# Substitutions in a minibinder designed against SigH

The site on the ECF RNA polymerase sigma factor SigH of *Calycomorphotria hydatis* posed a mixed chemical problem. Its helices displayed aromatic and aliphatic side chains among charged ones, many of them arginines, so a binder had to cover nonpolar surface while accommodating the charges around it.

Target sequence: MLDSVPSYDPAASHSERQLLFNKEFAAAYWRIYACALAIVADKSDVEDVMQEVAVVLWKKFDQFEAGTSFASWACRVAYIAAKEHVRKKSKTAGVELTDEALSKLYQAHTGVLELLELRRSYLDECLSEMPSKDRAFVLKAVNRHGSVSKLARQYQQPAHQLYAKLNRLRKRLADCIGQKLKGDE

Starting binder, with 63 residues and three helices: MSFIERFRRRIRSSGTSRDEVARIILFLDLLEDEVRSKGASEAYIRQIEELSRLYRSVLDDDE

The predicted pose of the binder on its target:
Amino acid sequence: MLDSVPSYDPAASHSERQLLFNKEFAAAYWRIYACALAIVADKSDVEDVMQEVAVVLWKKFDQFEAGTSFASWACRVAYIAAKEHVRKKSKTAGVELTDEALSKLYQAHTGVLELLELRRSYLDECLSEMPSKDRAFVLKAVNRHGSVSKLARQYQQPAHQLYAKLNRLRKRLADCIGQKLKGDE
Amino acid sequence: MSFIERFRRRIRSSGTSRDEVARIILFLDLLEDEVRSKGASEAYIRQIEELSRLYRSVLDDDE
């Protein structure tokens, strides 16, 4: 009998699970950071919270349910860590935030996060609808310093024409995302 | 080690493709343009700019 490929379970090798975790964490980092920052407000505190979040997520990664959103789960962990950080600071300063106040901050932020995730998904759709050479150009041009200059030499075109093309393509992407958002209302 | 260096190492060691990083940067840049046009606070815009800068640091080569 040939061994079947195992489903998501603890039997996966440690190296394979660590690579998967790092990939998921990297892809979701901007959402986790935004969630923590909305609650903590201090940039240096957010960096401390993000370190704590990474440790907690790794320790609990075996409990992460396949088929669910890593980003949503990680943002929940970030909310808990940021809430506890704020409570510790409030006790030291003699001011305490209630659980109700922290819950309201979280609820306001989660609505924004859902909108951001939808916009992110629509960006991928809009990119897939572009001609492949335009998609490649826009993605290569994200590093504004040097990348457009390299592309100007590659395409043998003036840099200002490539900047104009980039602006047009970015506007088309923004319009495409906006149309998809209106369609989901 | 600085926060930006810890971020770069984490992303580069994750197996995340440069294409996926580029897509995240594009998203953040488009988001920045939109929220700026809608009058978002400077503090919120700076948060988006900082995230975009962090992801751009992953694409920087030491060539």

All structures and binding effects were computed, and none of these binders was made or assayed. Each candidate was built on, and compared with, the best design so far.

1. The first candidate changed binder Phe27 to Met and Gln47 to Arg. Phe27, in helix 2, had rested against target Trp30, Leu116, Arg119, Arg120 and Leu123, and Gln47, in helix 3, against target Leu37. The predicted effect was negative, and the pair was discarded. The binder shifted, Met27 lost target Trp30 and Arg119, and Arg47 met target Leu105. Losing the ring may have mattered, but either substitution could have been responsible.

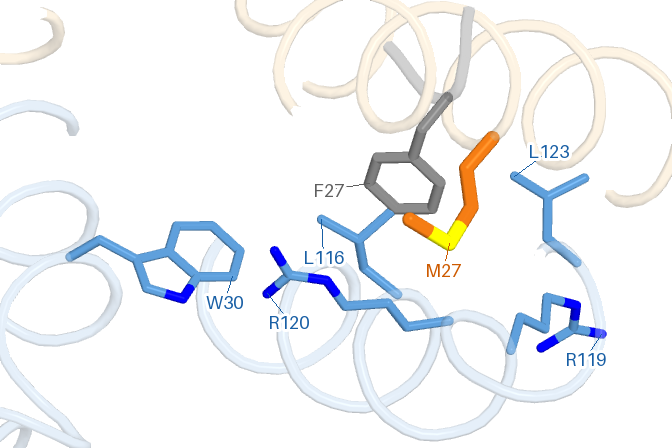
Binder Phe27 (gray) to Met (orange), with target Trp30, Leu116, Arg119, Arg120 and Leu123 (blue). These views use one predicted model apiece and draw its polar contacts as dashes; the discussion ignores those that don't recur across predictions.

2. Binder Glu50 to Met replaced a helix 3 acid that formed a salt bridge with target Lys43. It was predicted to be deleterious and was dropped. Methionine still touched the lysine, suggesting that the charge pairing had been the useful part.

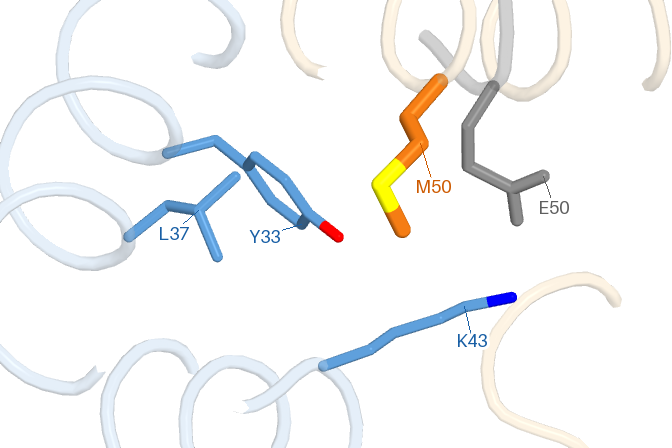
Binder Glu50 to Met, with target Tyr33, Leu37 and Lys43.

3. Binder Arg6 to Lys, in helix 1, accompanied Asp29 to Glu, in helix 2. Arg6 had grazed target Gln51, and Asp29 had paired with target Arg144. The predicted effect was negative, so neither was kept. Lys6 made no lasting contact, and Glu29 paired with target Arg170 instead. Since both charges were conserved, side-chain geometry was a possible cause.

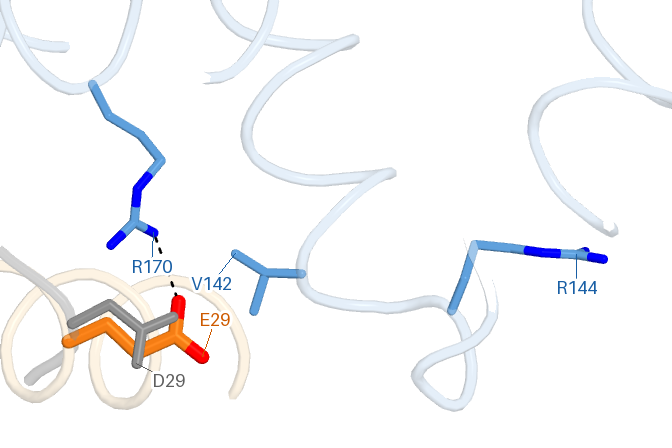
Binder Asp29 to Glu, with target Val142, Arg144 and Arg170.

4. Binder Glu34 to Asp shortened the helix 2 acid paired with target Arg119. This was predicted to be neutral, and glutamate stayed. The salt bridge persisted, so either length apparently sufficed.

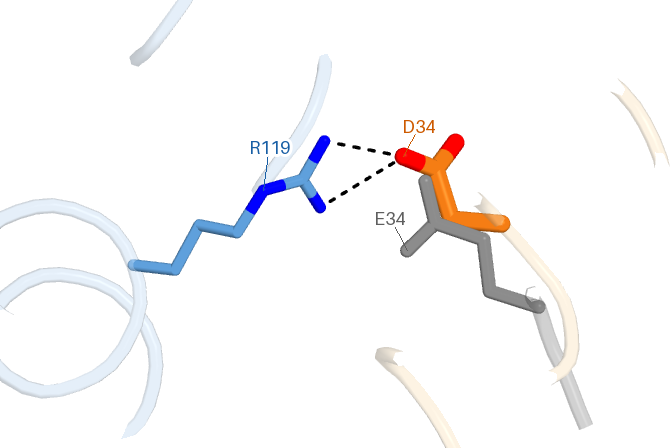
Binder Glu34 to Asp, with target Arg119.

5. Binder Phe3 to Pro, early in helix 1, replaced a ring lying against target Tyr29, Tyr33 and Glu47. The predicted effect was positive, making this the best design so far. Proline had no persistent target contact, so the contacts did not explain the gain, although proline is often comfortable in a helix's first turn.

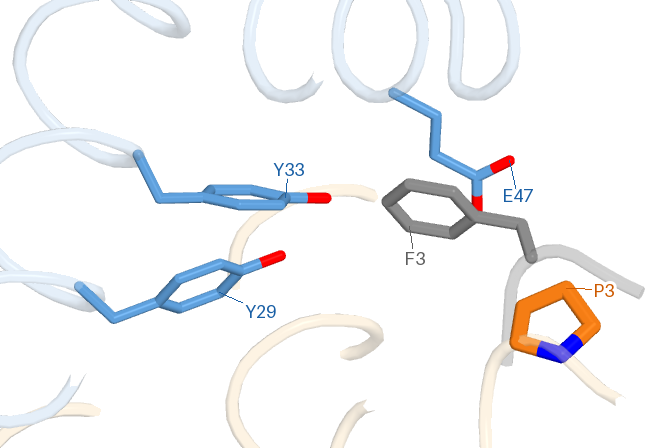
Binder Phe3 to Pro, with target Tyr29, Tyr33 and Glu47.

6. Binder Ile11 to Leu was combined with Leu30 to Val. Ile11, in helix 1, had touched target Ala26, and Leu30, in helix 2, target Arg170 and Leu173. The candidate was predicted to be strongly deleterious and was rejected. Leu11 lost its contact, while Val30 kept both partners and added target Ala174. The binder shifted, separating its Leu26 from target Leu123. Altered branching at either position may have disturbed the fit.

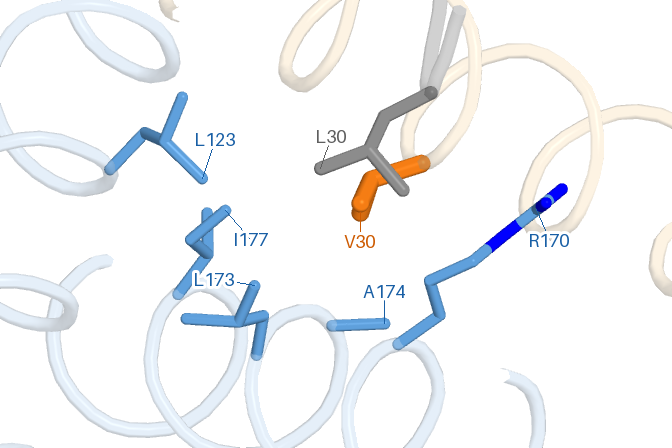
Binder Leu30 to Val, with target Arg170, Leu173 and Ala174.

7. This candidate changed binder Ile24 to Ala and Leu59 to Tyr. Ile24, in helix 2, had leaned on target Trp30, while Leu59, in helix 3, had brushed target Val142 and Asn143. A strongly negative predicted effect ruled it out. Tyr59 engaged those partners more fully, but Ala24 no longer reached the tryptophan, and binder Ile11 lost target Ala26. Reduced nonpolar packing was a plausible cause, though neither substitution was examined alone.

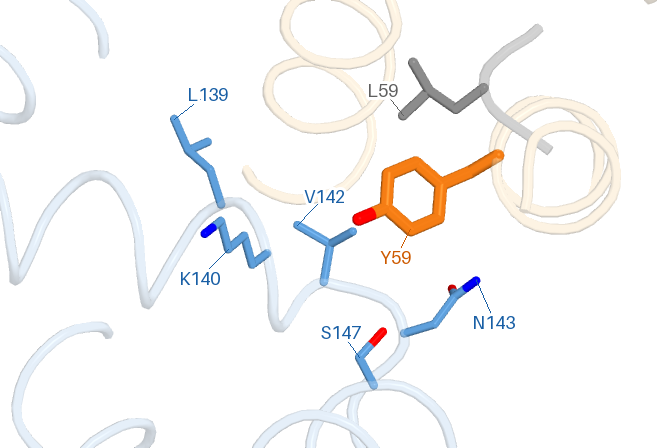
Binder Leu59 to Tyr, with target Val142 and Asn143.

8. Binder Leu51 to Met altered a helix 3 residue nestled against target Tyr29, Trp30 and Tyr33. It was predicted to be strongly deleterious, and leucine stayed. Methionine kept target Trp30 and Tyr33 but lost Tyr29. This aromatic cluster probably suited branched leucine better than a flexible, linear chain.

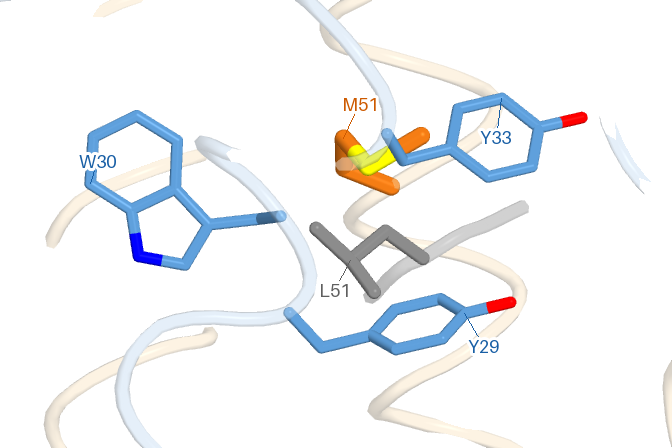
Binder Leu51 to Met, with target Tyr29, Trp30 and Tyr33.

9. Binder Arg10 to Met came with Gln47 to Asn. Arg10, in helix 1, had touched target Phe25, while Gln47 had hydrogen-bonded to target Tyr33 and contacted Leu37 and Lys43. The pair was predicted to be beneficial and joined Pro3 in the best design so far. Met10 lay against both target Phe25 and Tyr29. Asn47 retained target Leu37 and hydrogen-bonded to the backbone of target Ala41. Better coverage of the rings, the new hydrogen bond or both may have helped.

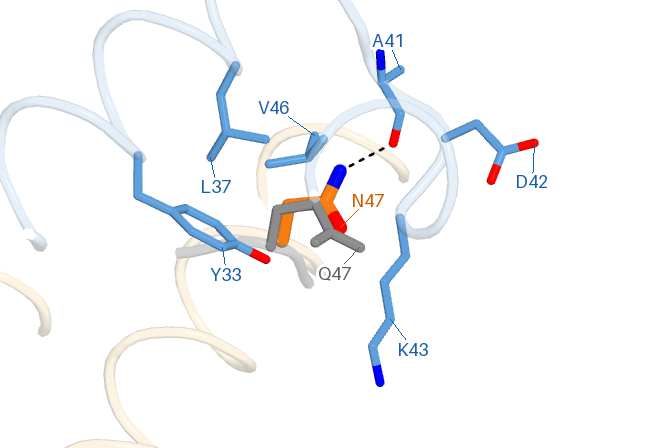
Binder Gln47 to Asn, with target Tyr33, Leu37, Ala41 and Lys43.

10. Binder Ala22 to Gln was paired with Asp60 to Glu. Ala22, in helix 2, had touched target Leu139, and the loop residue Asp60 had hydrogen-bonded to target Asn143. The predicted effect was neutral, and neither was adopted. Gln22 added target Val142 and a hydrogen bond to Asn143, while Glu60 disengaged, so gain and loss may have cancelled.

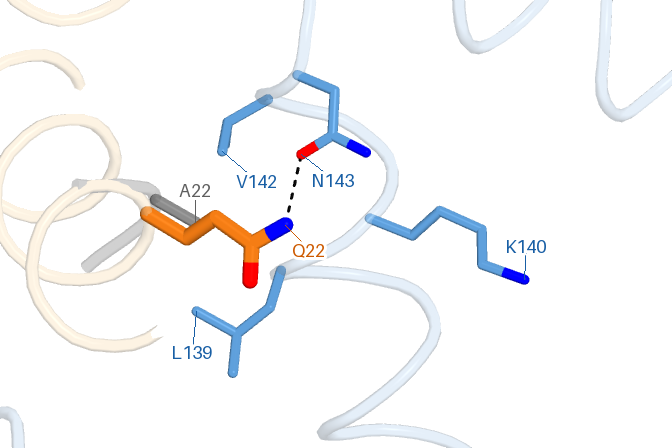
Binder Ala22 to Gln, with target Leu139, Val142 and Asn143.

11. Next came binder Leu30 to Glu and Ile48 to Ala. Leu30 had rested on target Arg170, and Ile48, in helix 3, had skimmed target Leu37. The combination was predicted to be deleterious and was dropped. Ala48 kept the faint contact. Glu30 formed a salt bridge with target Arg170, but binder Asp29 lost its own bridge to that residue. The acids may have competed, or the smaller alanine may have loosened the binder's fold.

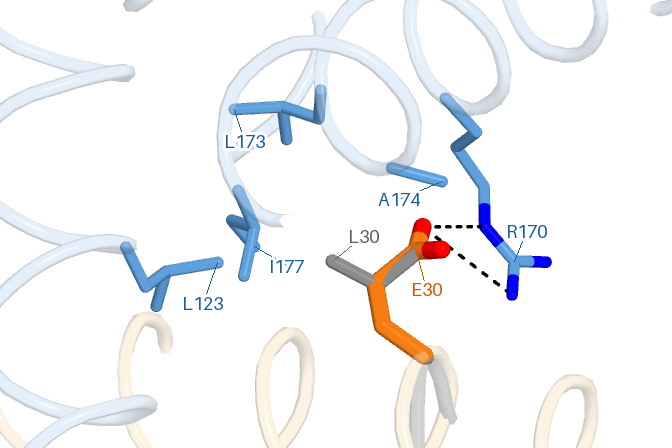
Binder Leu30 to Glu, with target Arg170 and Leu173.

12. Binder Glu20 to Ile and Glu34 to Gln replaced helix 2 acids paired with target Arg120 and Arg119, respectively. The predicted effect was negative, so both acids stayed. Ile20 had no stable partner, and Gln34 held target Arg119 through a hydrogen bond alone. Weaker charge complementarity was the likely cause, with each position's share unresolved.

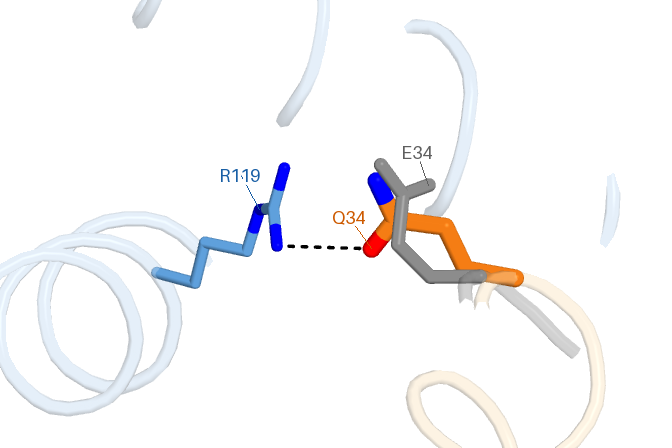
Binder Glu34 to Gln, with target Arg119.

13. Binder Ala43 to Glu enlarged a helix 3 residue in glancing contact with target Ala41. Predicted to be neutral, it was not retained. Glu43 lay against target Ala41 and Asp42, where repulsion between the acids may have offset the added packing.

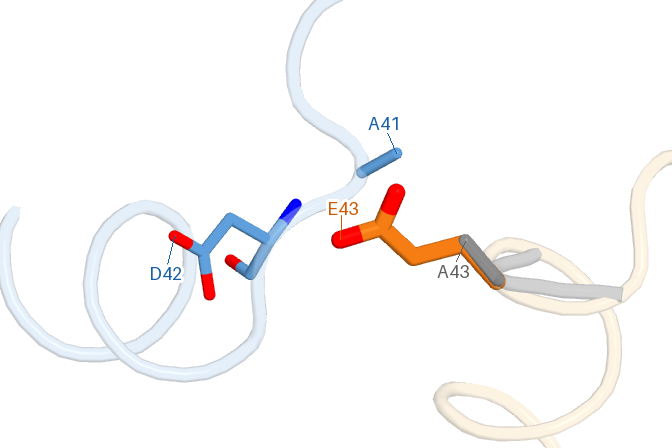
Binder Ala43 to Glu, with target Ala41 and Asp42.

14. Binder Ser13 to Ala accompanied Asp60 to Glu. Ser13, in helix 1, had lacked a regular target partner, whereas Asp60 had hydrogen-bonded to target Asn143. The predicted effect was neutral, leaving the best design so far unchanged. Ala13 remained unengaged, and Glu60 only grazed target Asn143 and His145, suggesting that both positions were peripheral.

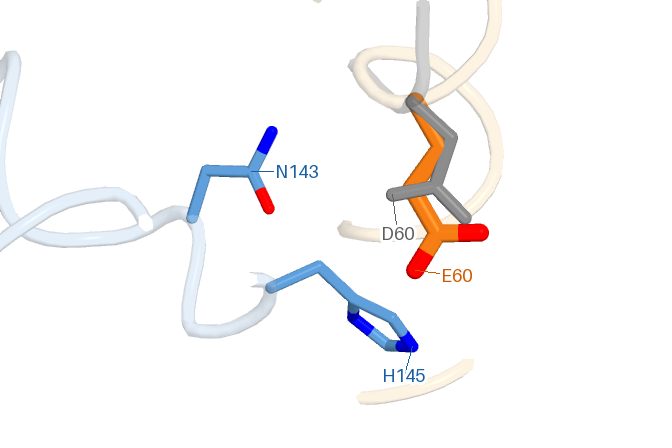
Binder Asp60 to Glu, with target Asn143 and His145.

15. Binder Phe27 to Leu replaced the ring spanning target Trp30, Leu116, Arg119, Arg120 and Leu123. The predicted effect was strongly negative, and phenylalanine stayed. Leucine kept all those partners except Trp30. The binder shifted, and its helix 1 lost contacts with target Phe25 and Tyr29. The ring's reach to the tryptophan probably helped orient the whole binder.

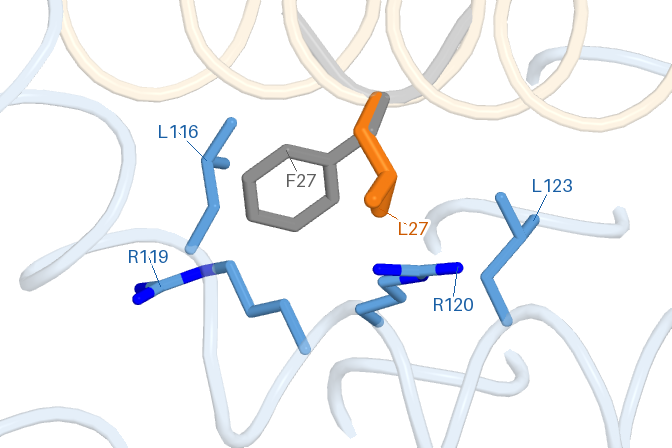
Binder Phe27 to Leu, with the earlier binder superposed on the new pose beside target Leu116, Arg119, Arg120 and Leu123.

16. Binder Glu34 to Arg was combined with Asn47 to Glu. Glu34 had paired with target Arg119, and Asn47 had contacted target Leu37 and the Ala41 backbone. The candidate was predicted to be strongly deleterious and was discarded. Arg34 disengaged, Glu47 scarcely reached target Leu37, and the binder moved, taking its Ile24 and Phe27 off target Trp30. Repulsion from target Arg119, loss of the backbone hydrogen bond or both could have contributed.

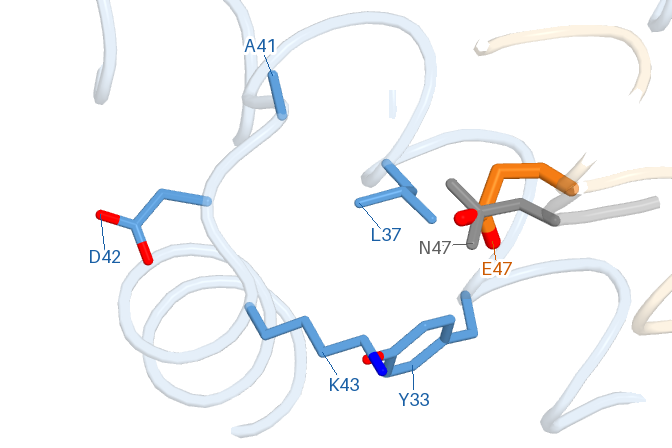
Binder Asn47 to Glu, with target Leu37, Ala41 and Asp42.

17. Binder Leu26 to Lys changed a helix 2 residue seated among target Leu123, Leu127, Val138 and Leu173. Its predicted effect was strongly negative, and it was rejected. No reliable binding arrangement emerged, so the new contacts were unknown. Burying a charge in this nonpolar pocket was probably too costly.

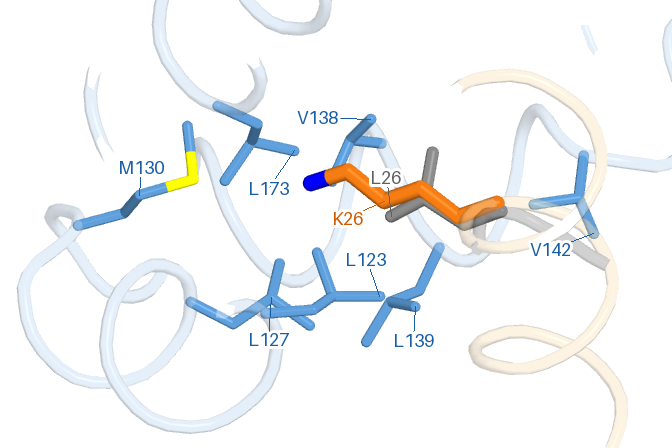
Binder Leu26 to Lys, with the variant superposed on the earlier pose beside target Leu123, Leu127, Val138 and Leu173.

The best design overall was candidate 9, carrying binder Phe3 to Pro, Arg10 to Met and Gln47 to Asn. Their combined predicted effect relative to the start was strongly positive, and the interface was modelled with confidence.

Final binder: MSPIERFRRMIRSSGTSRDEVARIILFLDLLEDEVRSKGASEAYIRNIEELSRLYRSVLDDDE

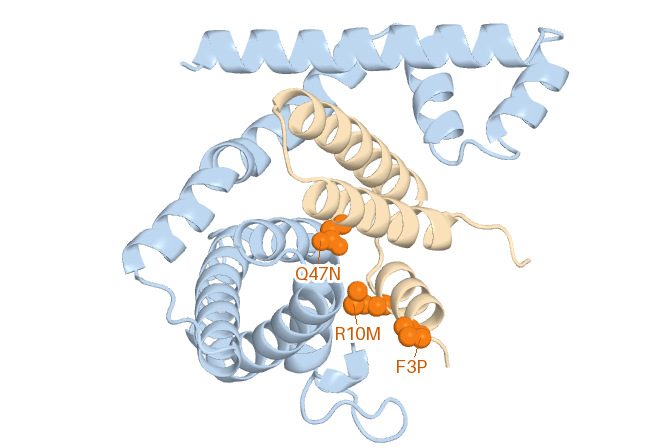
The final complex, with the target in pale blue, the binder in pale orange and the substituted side chains as orange spheres.

The predictions favored a closely fitted nonpolar center on the binder: Leu26 in the target's aliphatic pocket, aromatic Phe27 reaching target Trp30, and branched Leu51 against target Tyr29, Trp30 and Tyr33. Around it, they favored an acid at binder position 50 facing target Lys43 and, less certainly, acids at 20 and 34 facing target Arg120 and Arg119, with either Glu or Asp serving at 34. Binder Met10 and Asn47 were favored as a pair, and Pro3 for reasons the contacts did not reveal. The predictions argued against charging position 26, removing the ring at 27, straightening the side chain at 51, or giving up the acids that faced the target's basic residues.